Mutations at the interface between an antibody Fv and a UPF0175 family protein

The target is a UPF0175 family protein from the Terrabacteria group.

Target sequence: MPPARWLIDELLKQWDAQPERVAQALERALEADPELRWAVVVGAYLDEQISLAKAAELLGLDRWTLQEEFLKRGIPLHTGPRNLDEARAEMEVWRQWSQPPSSS

Starting Fv, with heavy chain (HC) and light chain (LC) each numbered sequentially: VH: QVHLVQSGAEVKKPGASVKVSCKASGYTFNFGNEHWVRQAPGQRLEWMGWIYNYLKITRYSQKFQDRVTITRDTSASTAYMELSSLRSEDTAVYYCALLIFYLFGSLRSIWGQGTMVTVSS VL: DIVMTQSPDSLAVSLGERATINCKSSQNLLEEDLNKNYLAWYQQKPGQPPKLLFYWASTRYSGVPDRFSGSGSGTDFTLTISSLQAEDVAVYYCHQDLSQRWTFGGGTKVEIK

All structures and effects on binding described here are computational predictions, not measurements.

The first mutant is HC Y52L+L103V. HC Y52 hydrogen-bonds to the backbone of target L59 and rests against L59 and L61, while HC L103 contacts target E27, L30, R37 and L58. The modelled interface deteriorates, and the starting design is retained. Leucine at 52 touches only L61, and valine at 103 no longer reaches L30 or R37. Both side chains are smaller, so lost packing is a plausible cause, although either mutation could be responsible.

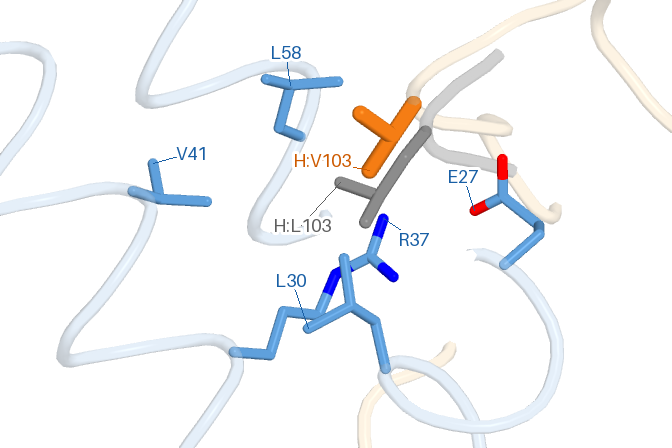
HC L103V near target E27, L30, R37 and L58, with the old side chain in gray, the new one in orange and target residues in blue. In every panel, a dashed line is a polar contact in that particular model; the text counts only contacts that most of the models share.

In HC Y54T+Y102R, the first tyrosine lies against target P34, E35 and W38, and the second against E27. The modelled interface is essentially unchanged, and neither mutation is kept. Threonine retains only P34, while arginine stays on E27 and forms a salt bridge with target E31. The charge pair may offset the lost ring, or both changes may matter little.

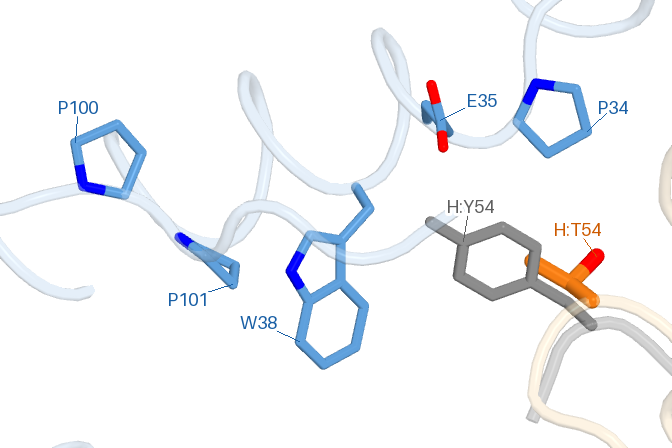
HC Y54T beside target P34, E35 and W38.

HC F31L with LC D33S replaces a ring that meets target P34, R37 and L59 and an aspartate that hydrogen-bonds to target S51 and touches A53. This leaves the modelled interface much as it was. Leucine settles against target E31 and R37, and serine merely grazes A53, suggesting that the S51 bond is dispensable.

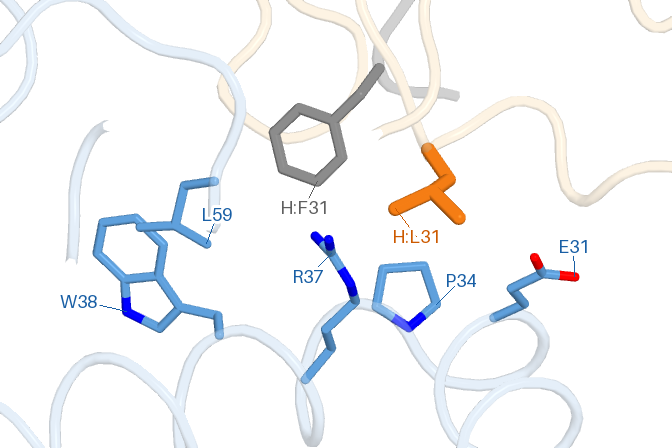
HC F31L among target E31, P34, R37 and L59.

HC T28G+Y102S alters a threonine with no persistent target contact and the tyrosine on target E27. Again the modelled interface holds level. Glycine brushes target E31, serine hydrogen-bonds to E27, and HC R108 gains a salt bridge with target E31. Position 102 apparently does not need a ring.

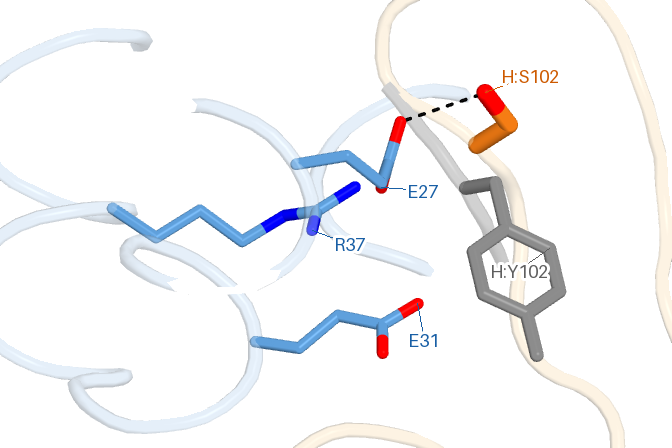
HC Y102S with target E27, E31 and R37.

HC F104W is paired with LC S99R. The phenylalanine sits against target W15, A23, L26 and E27, bonding to E27 through its backbone, and the serine touches target W64. No real difference emerges in the modelled interface. Tryptophan covers the same largely nonpolar patch without the backbone bond, and arginine still lies on W64, so the extra bulk seems to find no new partner.

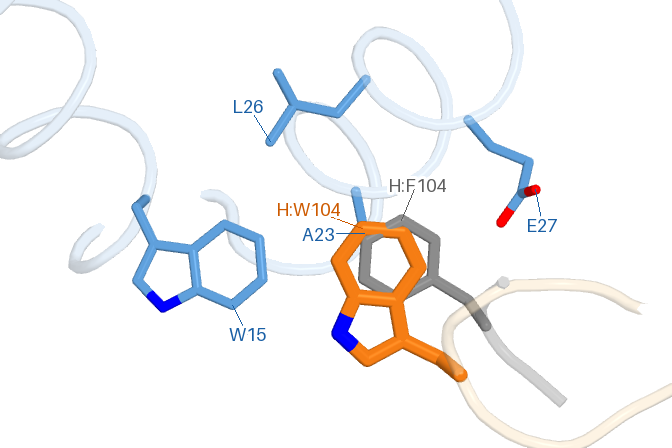
HC F104W against target W15, A23, L26 and E27.

LC S99N+Q100R, also made from the starting design, changes the serine on target W64 and a glutamine on target D62. The modelled interface improves, and this mutant becomes the best design so far. Asparagine touches both W64 and W97 of the target. Arginine extends along the target's G60, L61 and D62 loop and hydrogen-bonds to the G60 backbone, while LC Y38 gains a hydrogen bond to target E57. A long, positive hydrogen-bond donor plausibly suits an exposed backbone beside an acidic residue, but the two contributions cannot be separated.

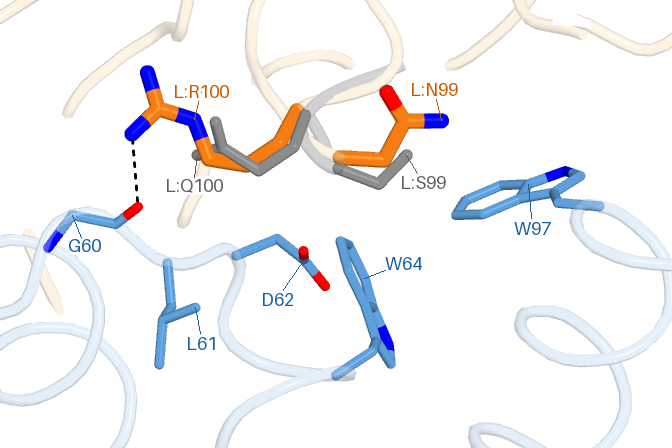
LC S99N+Q100R near target G60, L61, D62, W64 and W97, with the old binder laid onto the new pose.

On this new background, HC W50F+F101L shrinks a tryptophan touching target L61 and a phenylalanine that contacts target E57 and bonds to R37 through its backbone. The modelled interface neither gains nor loses appreciably, so the pair is not adopted. Position 50 loses steady contact, leucine keeps only E57, and LC R100 lets go of G60. New contacts from HC N30 to target P34 and HC Y54 to target E35 may compensate.

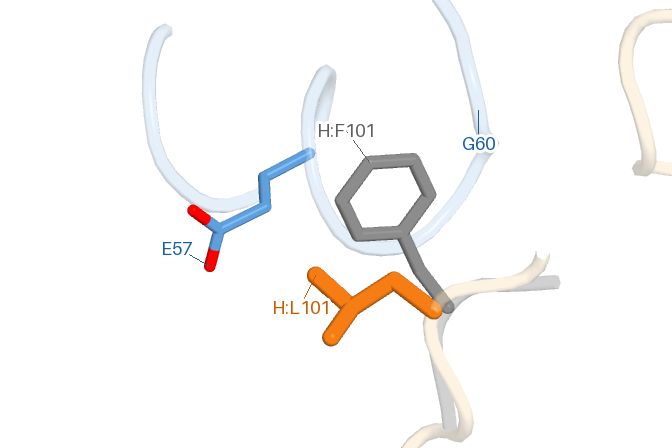
HC F101L with target E57 and G60.

HC Y52N+Y102T removes the tyrosine that now spans target L59, G60 and L61, together with the one on target E27. The modelled interface stays about level. Asparagine preserves the hydrogen bond to the L59 backbone but otherwise touches only L61, and threonine remains on E27. HC F31 loses its contacts, while nearby HC Y27, F29 and N30 gain others, perhaps making up the difference.

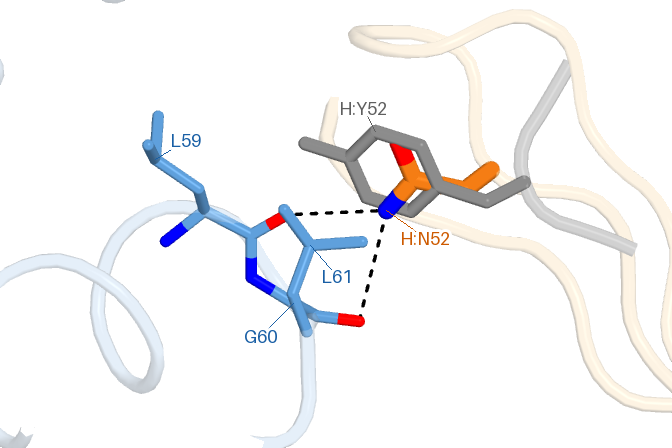
HC Y52N beside target L59, G60 and L61.

HC Y52K with LC D33G changes the same tyrosine on the L59 to L61 stretch and an aspartate that now only skims target S51 and A53. Here the modelled interface deteriorates. Lysine keeps the backbone bond and touches G60 and L61, but no longer lies against L59. Glycine makes no steady contact, and LC R100 leaves G60. Since the aspartate offered little, the missing ring is the likelier cause.

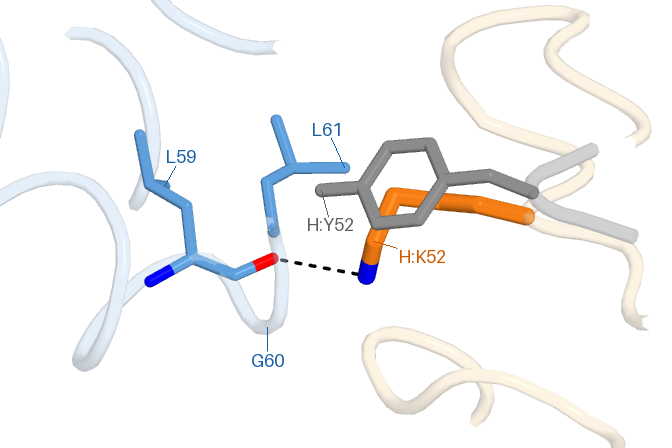
HC Y52K beside target L59, G60 and L61.

HC F31V+Y52N replaces two rings that share target L59, the phenylalanine also touching P34 and R37, and the tyrosine G60 and L61. The result is a poorer modelled interface. Valine reaches only target E31, asparagine keeps the backbone bond and L61, and HC Y54 leaves target P34, E35 and W38. Each position has tolerated a smaller residue in another mutant, so shrinking both may uncover too much of this nonpolar surface.

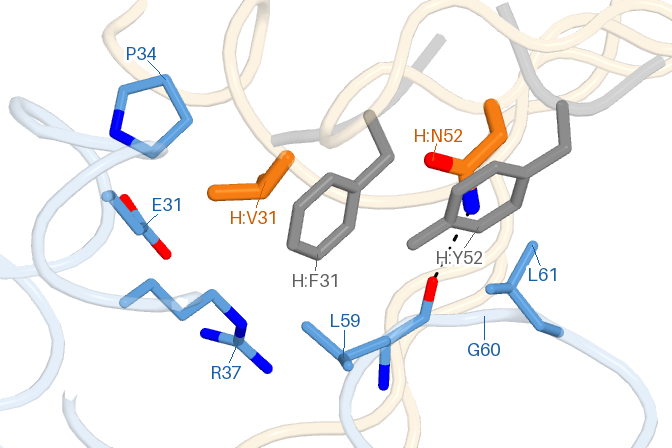
HC F31V+Y52N with target E31, P34, R37, L59, G60 and L61.

HC L55V with LC Q27I involves a leucine on target W38 and E69 and a glutamine at the fringe of target W97. The modelled interface shows little change. Valine keeps both partners and isoleucine has no stable contact, so a shorter aliphatic side chain appears sufficient at HC 55.

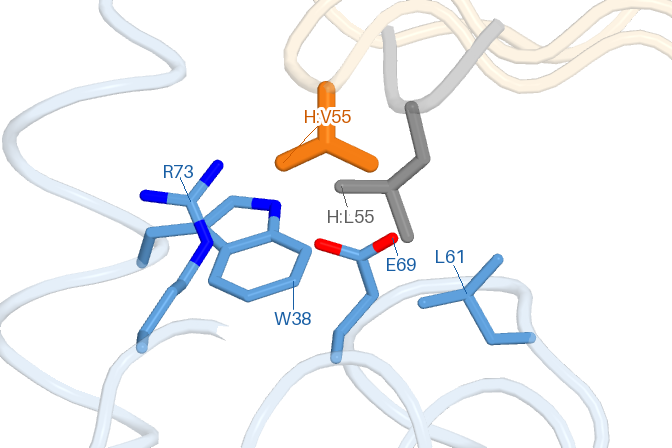
HC L55V near target W38, L61, E69 and R73.

HC Y52L+L103Y revisits the tyrosine on target L59, G60 and L61 and the leucine among target E27, L30, R37 and L58. Deterioration of the modelled interface follows. Leucine at 52 again loses the backbone bond and retains only L61, while tyrosine at 103 keeps every partner except R37. With either a smaller or a larger residue at 103 giving a decline, suspicion falls on the shared Y52L, whose side chain cannot hydrogen-bond.

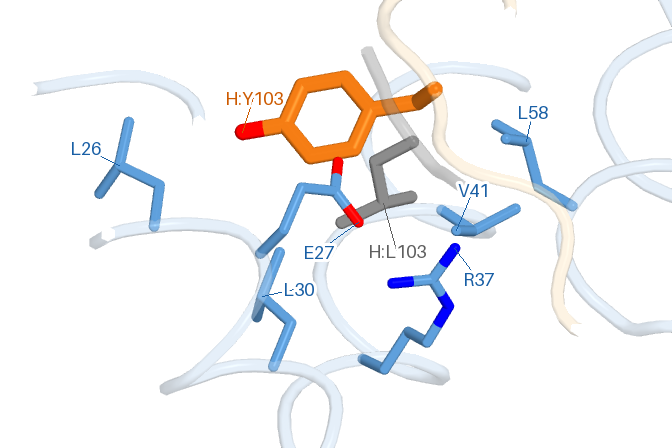
HC L103Y among target E27, L30, R37 and L58.

LC Y38I+L98T replaces the tyrosine that hydrogen-bonds to target E57 and the leucine resting on target W64. The modelled interface deteriorates. Isoleucine has no steady partner, threonine only brushes target D62, and LC N99 also comes away from W64. Losing the hydroxyl, the nonpolar cover on the tryptophan, or both could account for this.

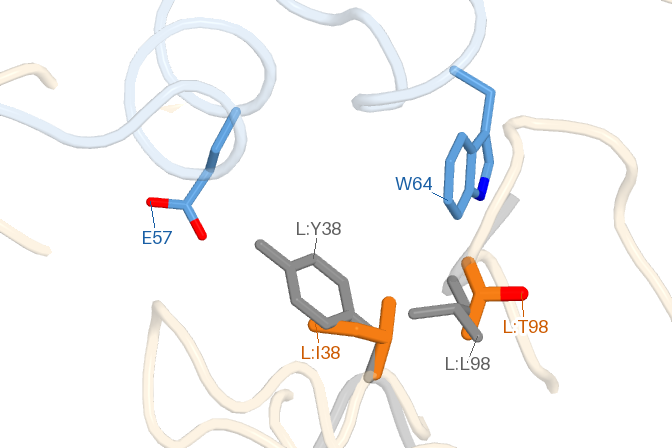
LC Y38I+L98T with target E57 and W64.

HC L103N is combined with LC K36D. The leucine contacts target E27, L30, R37 and L58, and the lysine forms a salt bridge with target E57 while lying near the like-charged K54. The modelled interface is little affected, and the best design so far stands. Yet asparagine only grazes target K54 and L58, and aspartate places a negative charge near E57. The contacts do not explain this tolerance, which cautions against treating either original residue as essential.

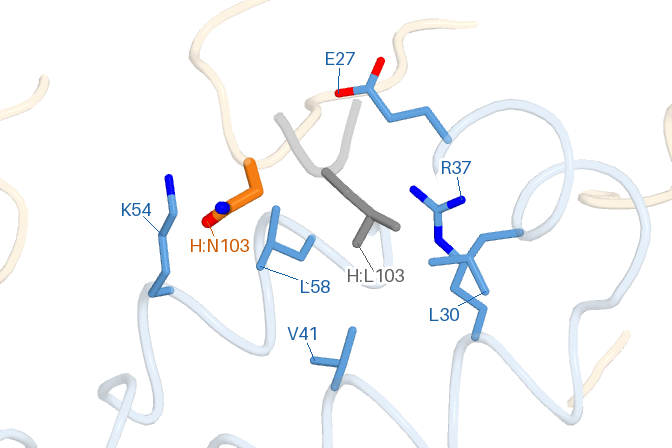
HC L103N with target E27, L30, R37, K54 and L58.

HC Y27W+Y52K changes a tyrosine touching target E31 and the tyrosine along target L59, G60 and L61. This time the modelled interface worsens. Tryptophan contacts target R28 instead, and lysine keeps the backbone bond but otherwise meets only L61. As in the earlier Y52K mutant, LC R100 loses its bond to G60, possibly because two positive side chains crowd the same loop.

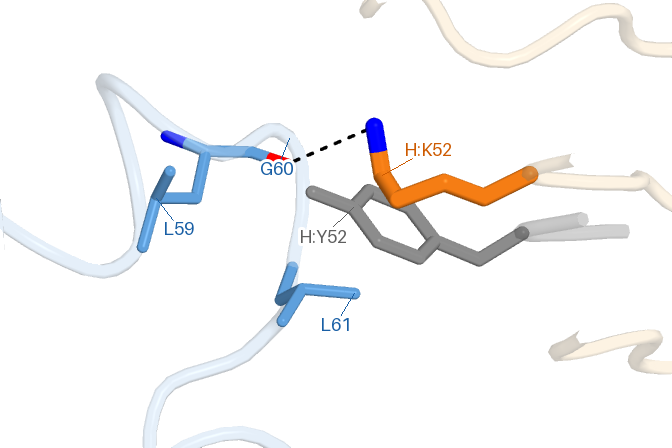
HC Y52K next to target L59, G60 and L61.

HC F101N+Y102G removes adjacent rings, the first touching target E57 and bonding to R37 through its backbone, the second lying on target E27. The modelled interface improves, and both mutations join LC S99N+Q100R in the best design so far. Asparagine keeps both interactions, glycine lightly touches target E27, R37 and L58, and HC R108 forms a salt bridge with target E31. Less bulk and a more flexible backbone may help the loop settle on this charged surface. The salt bridge also appeared with HC T28G+Y102S without benefit, so it is probably not the whole explanation.

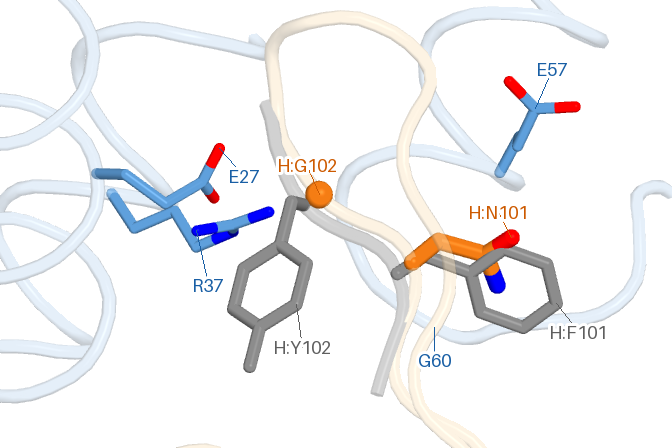
HC F101N+Y102G near target E27, R37, E57 and G60.

HC Y52N+R108K alters the tyrosine on target L59, G60 and L61 and the arginine now paired with target E31. The modelled interface deteriorates, and the mutant is set aside. Lysine preserves the salt bridge and asparagine the backbone bond, but position 52 no longer covers L59 or G60, and HC F31 leaves target R37 and L59. Reduced packing seems the likelier cause, though R108K may contribute.

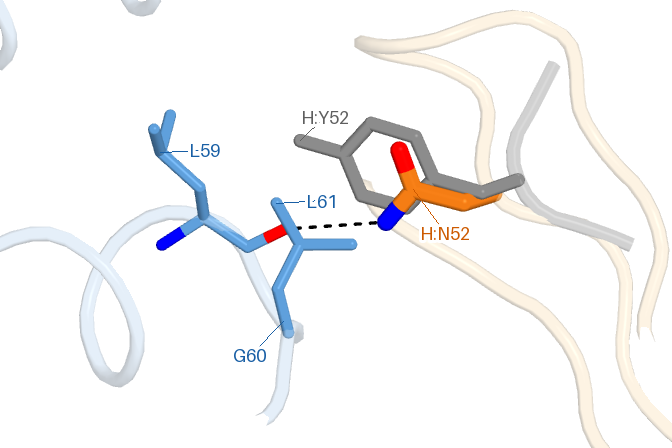
HC Y52N alongside target L59, G60 and L61.

The best design overall carries HC F101N+Y102G and LC S99N+Q100R. Its interface is predicted with confidence and improves on that of the starting design.

Final sequence: VH: QVHLVQSGAEVKKPGASVKVSCKASGYTFNFGNEHWVRQAPGQRLEWMGWIYNYLKITRYSQKFQDRVTITRDTSASTAYMELSSLRSEDTAVYYCALLINGLFGSLRSIWGQGTMVTVSS VL: DIVMTQSPDSLAVSLGERATINCKSSQNLLEEDLNKNYLAWYQQKPGQPPKLLFYWASTRYSGVPDRFSGSGSGTDFTLTISSLQAEDVAVYYCHQDLNRRWTFGGGTKVEIK

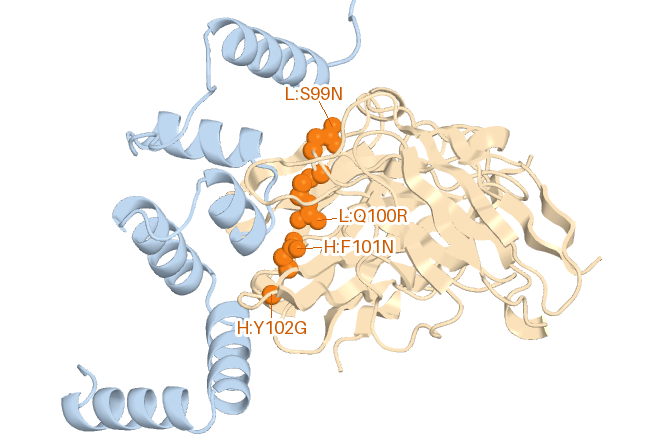
The final complex, with the target in pale blue, the binder in pale orange and side chains that differ from the start as orange spheres.

The predictions favor a binder that engages the target from L59 to D62 through both packing and backbone hydrogen bonds. Tyrosine at HC 52 does both, and no mutant replacing it improves the modelled interface. Arginine at LC 100, introduced with asparagine at LC 99, extends coverage of this stretch and of target W97. The models also favor keeping a sizeable nonpolar residue at HC 31 near target R37, a hydrogen-bond donor at LC 38 for target E57, and leucine at LC 98 on target W64. At HC 101 and 102 they prefer asparagine and glycine to the two rings, with a positive residue at HC 108 facing target E31. HC 103 and 104 supply nonpolar contacts but tolerate some substitution.

The changes to avoid are leucine or lysine at HC 52, shrinking HC 31 and 52 together, and giving up LC Y38 and L98 together. Because every mutant carries two mutations, these predicted preferences are firmer for the pairs than for any single residue.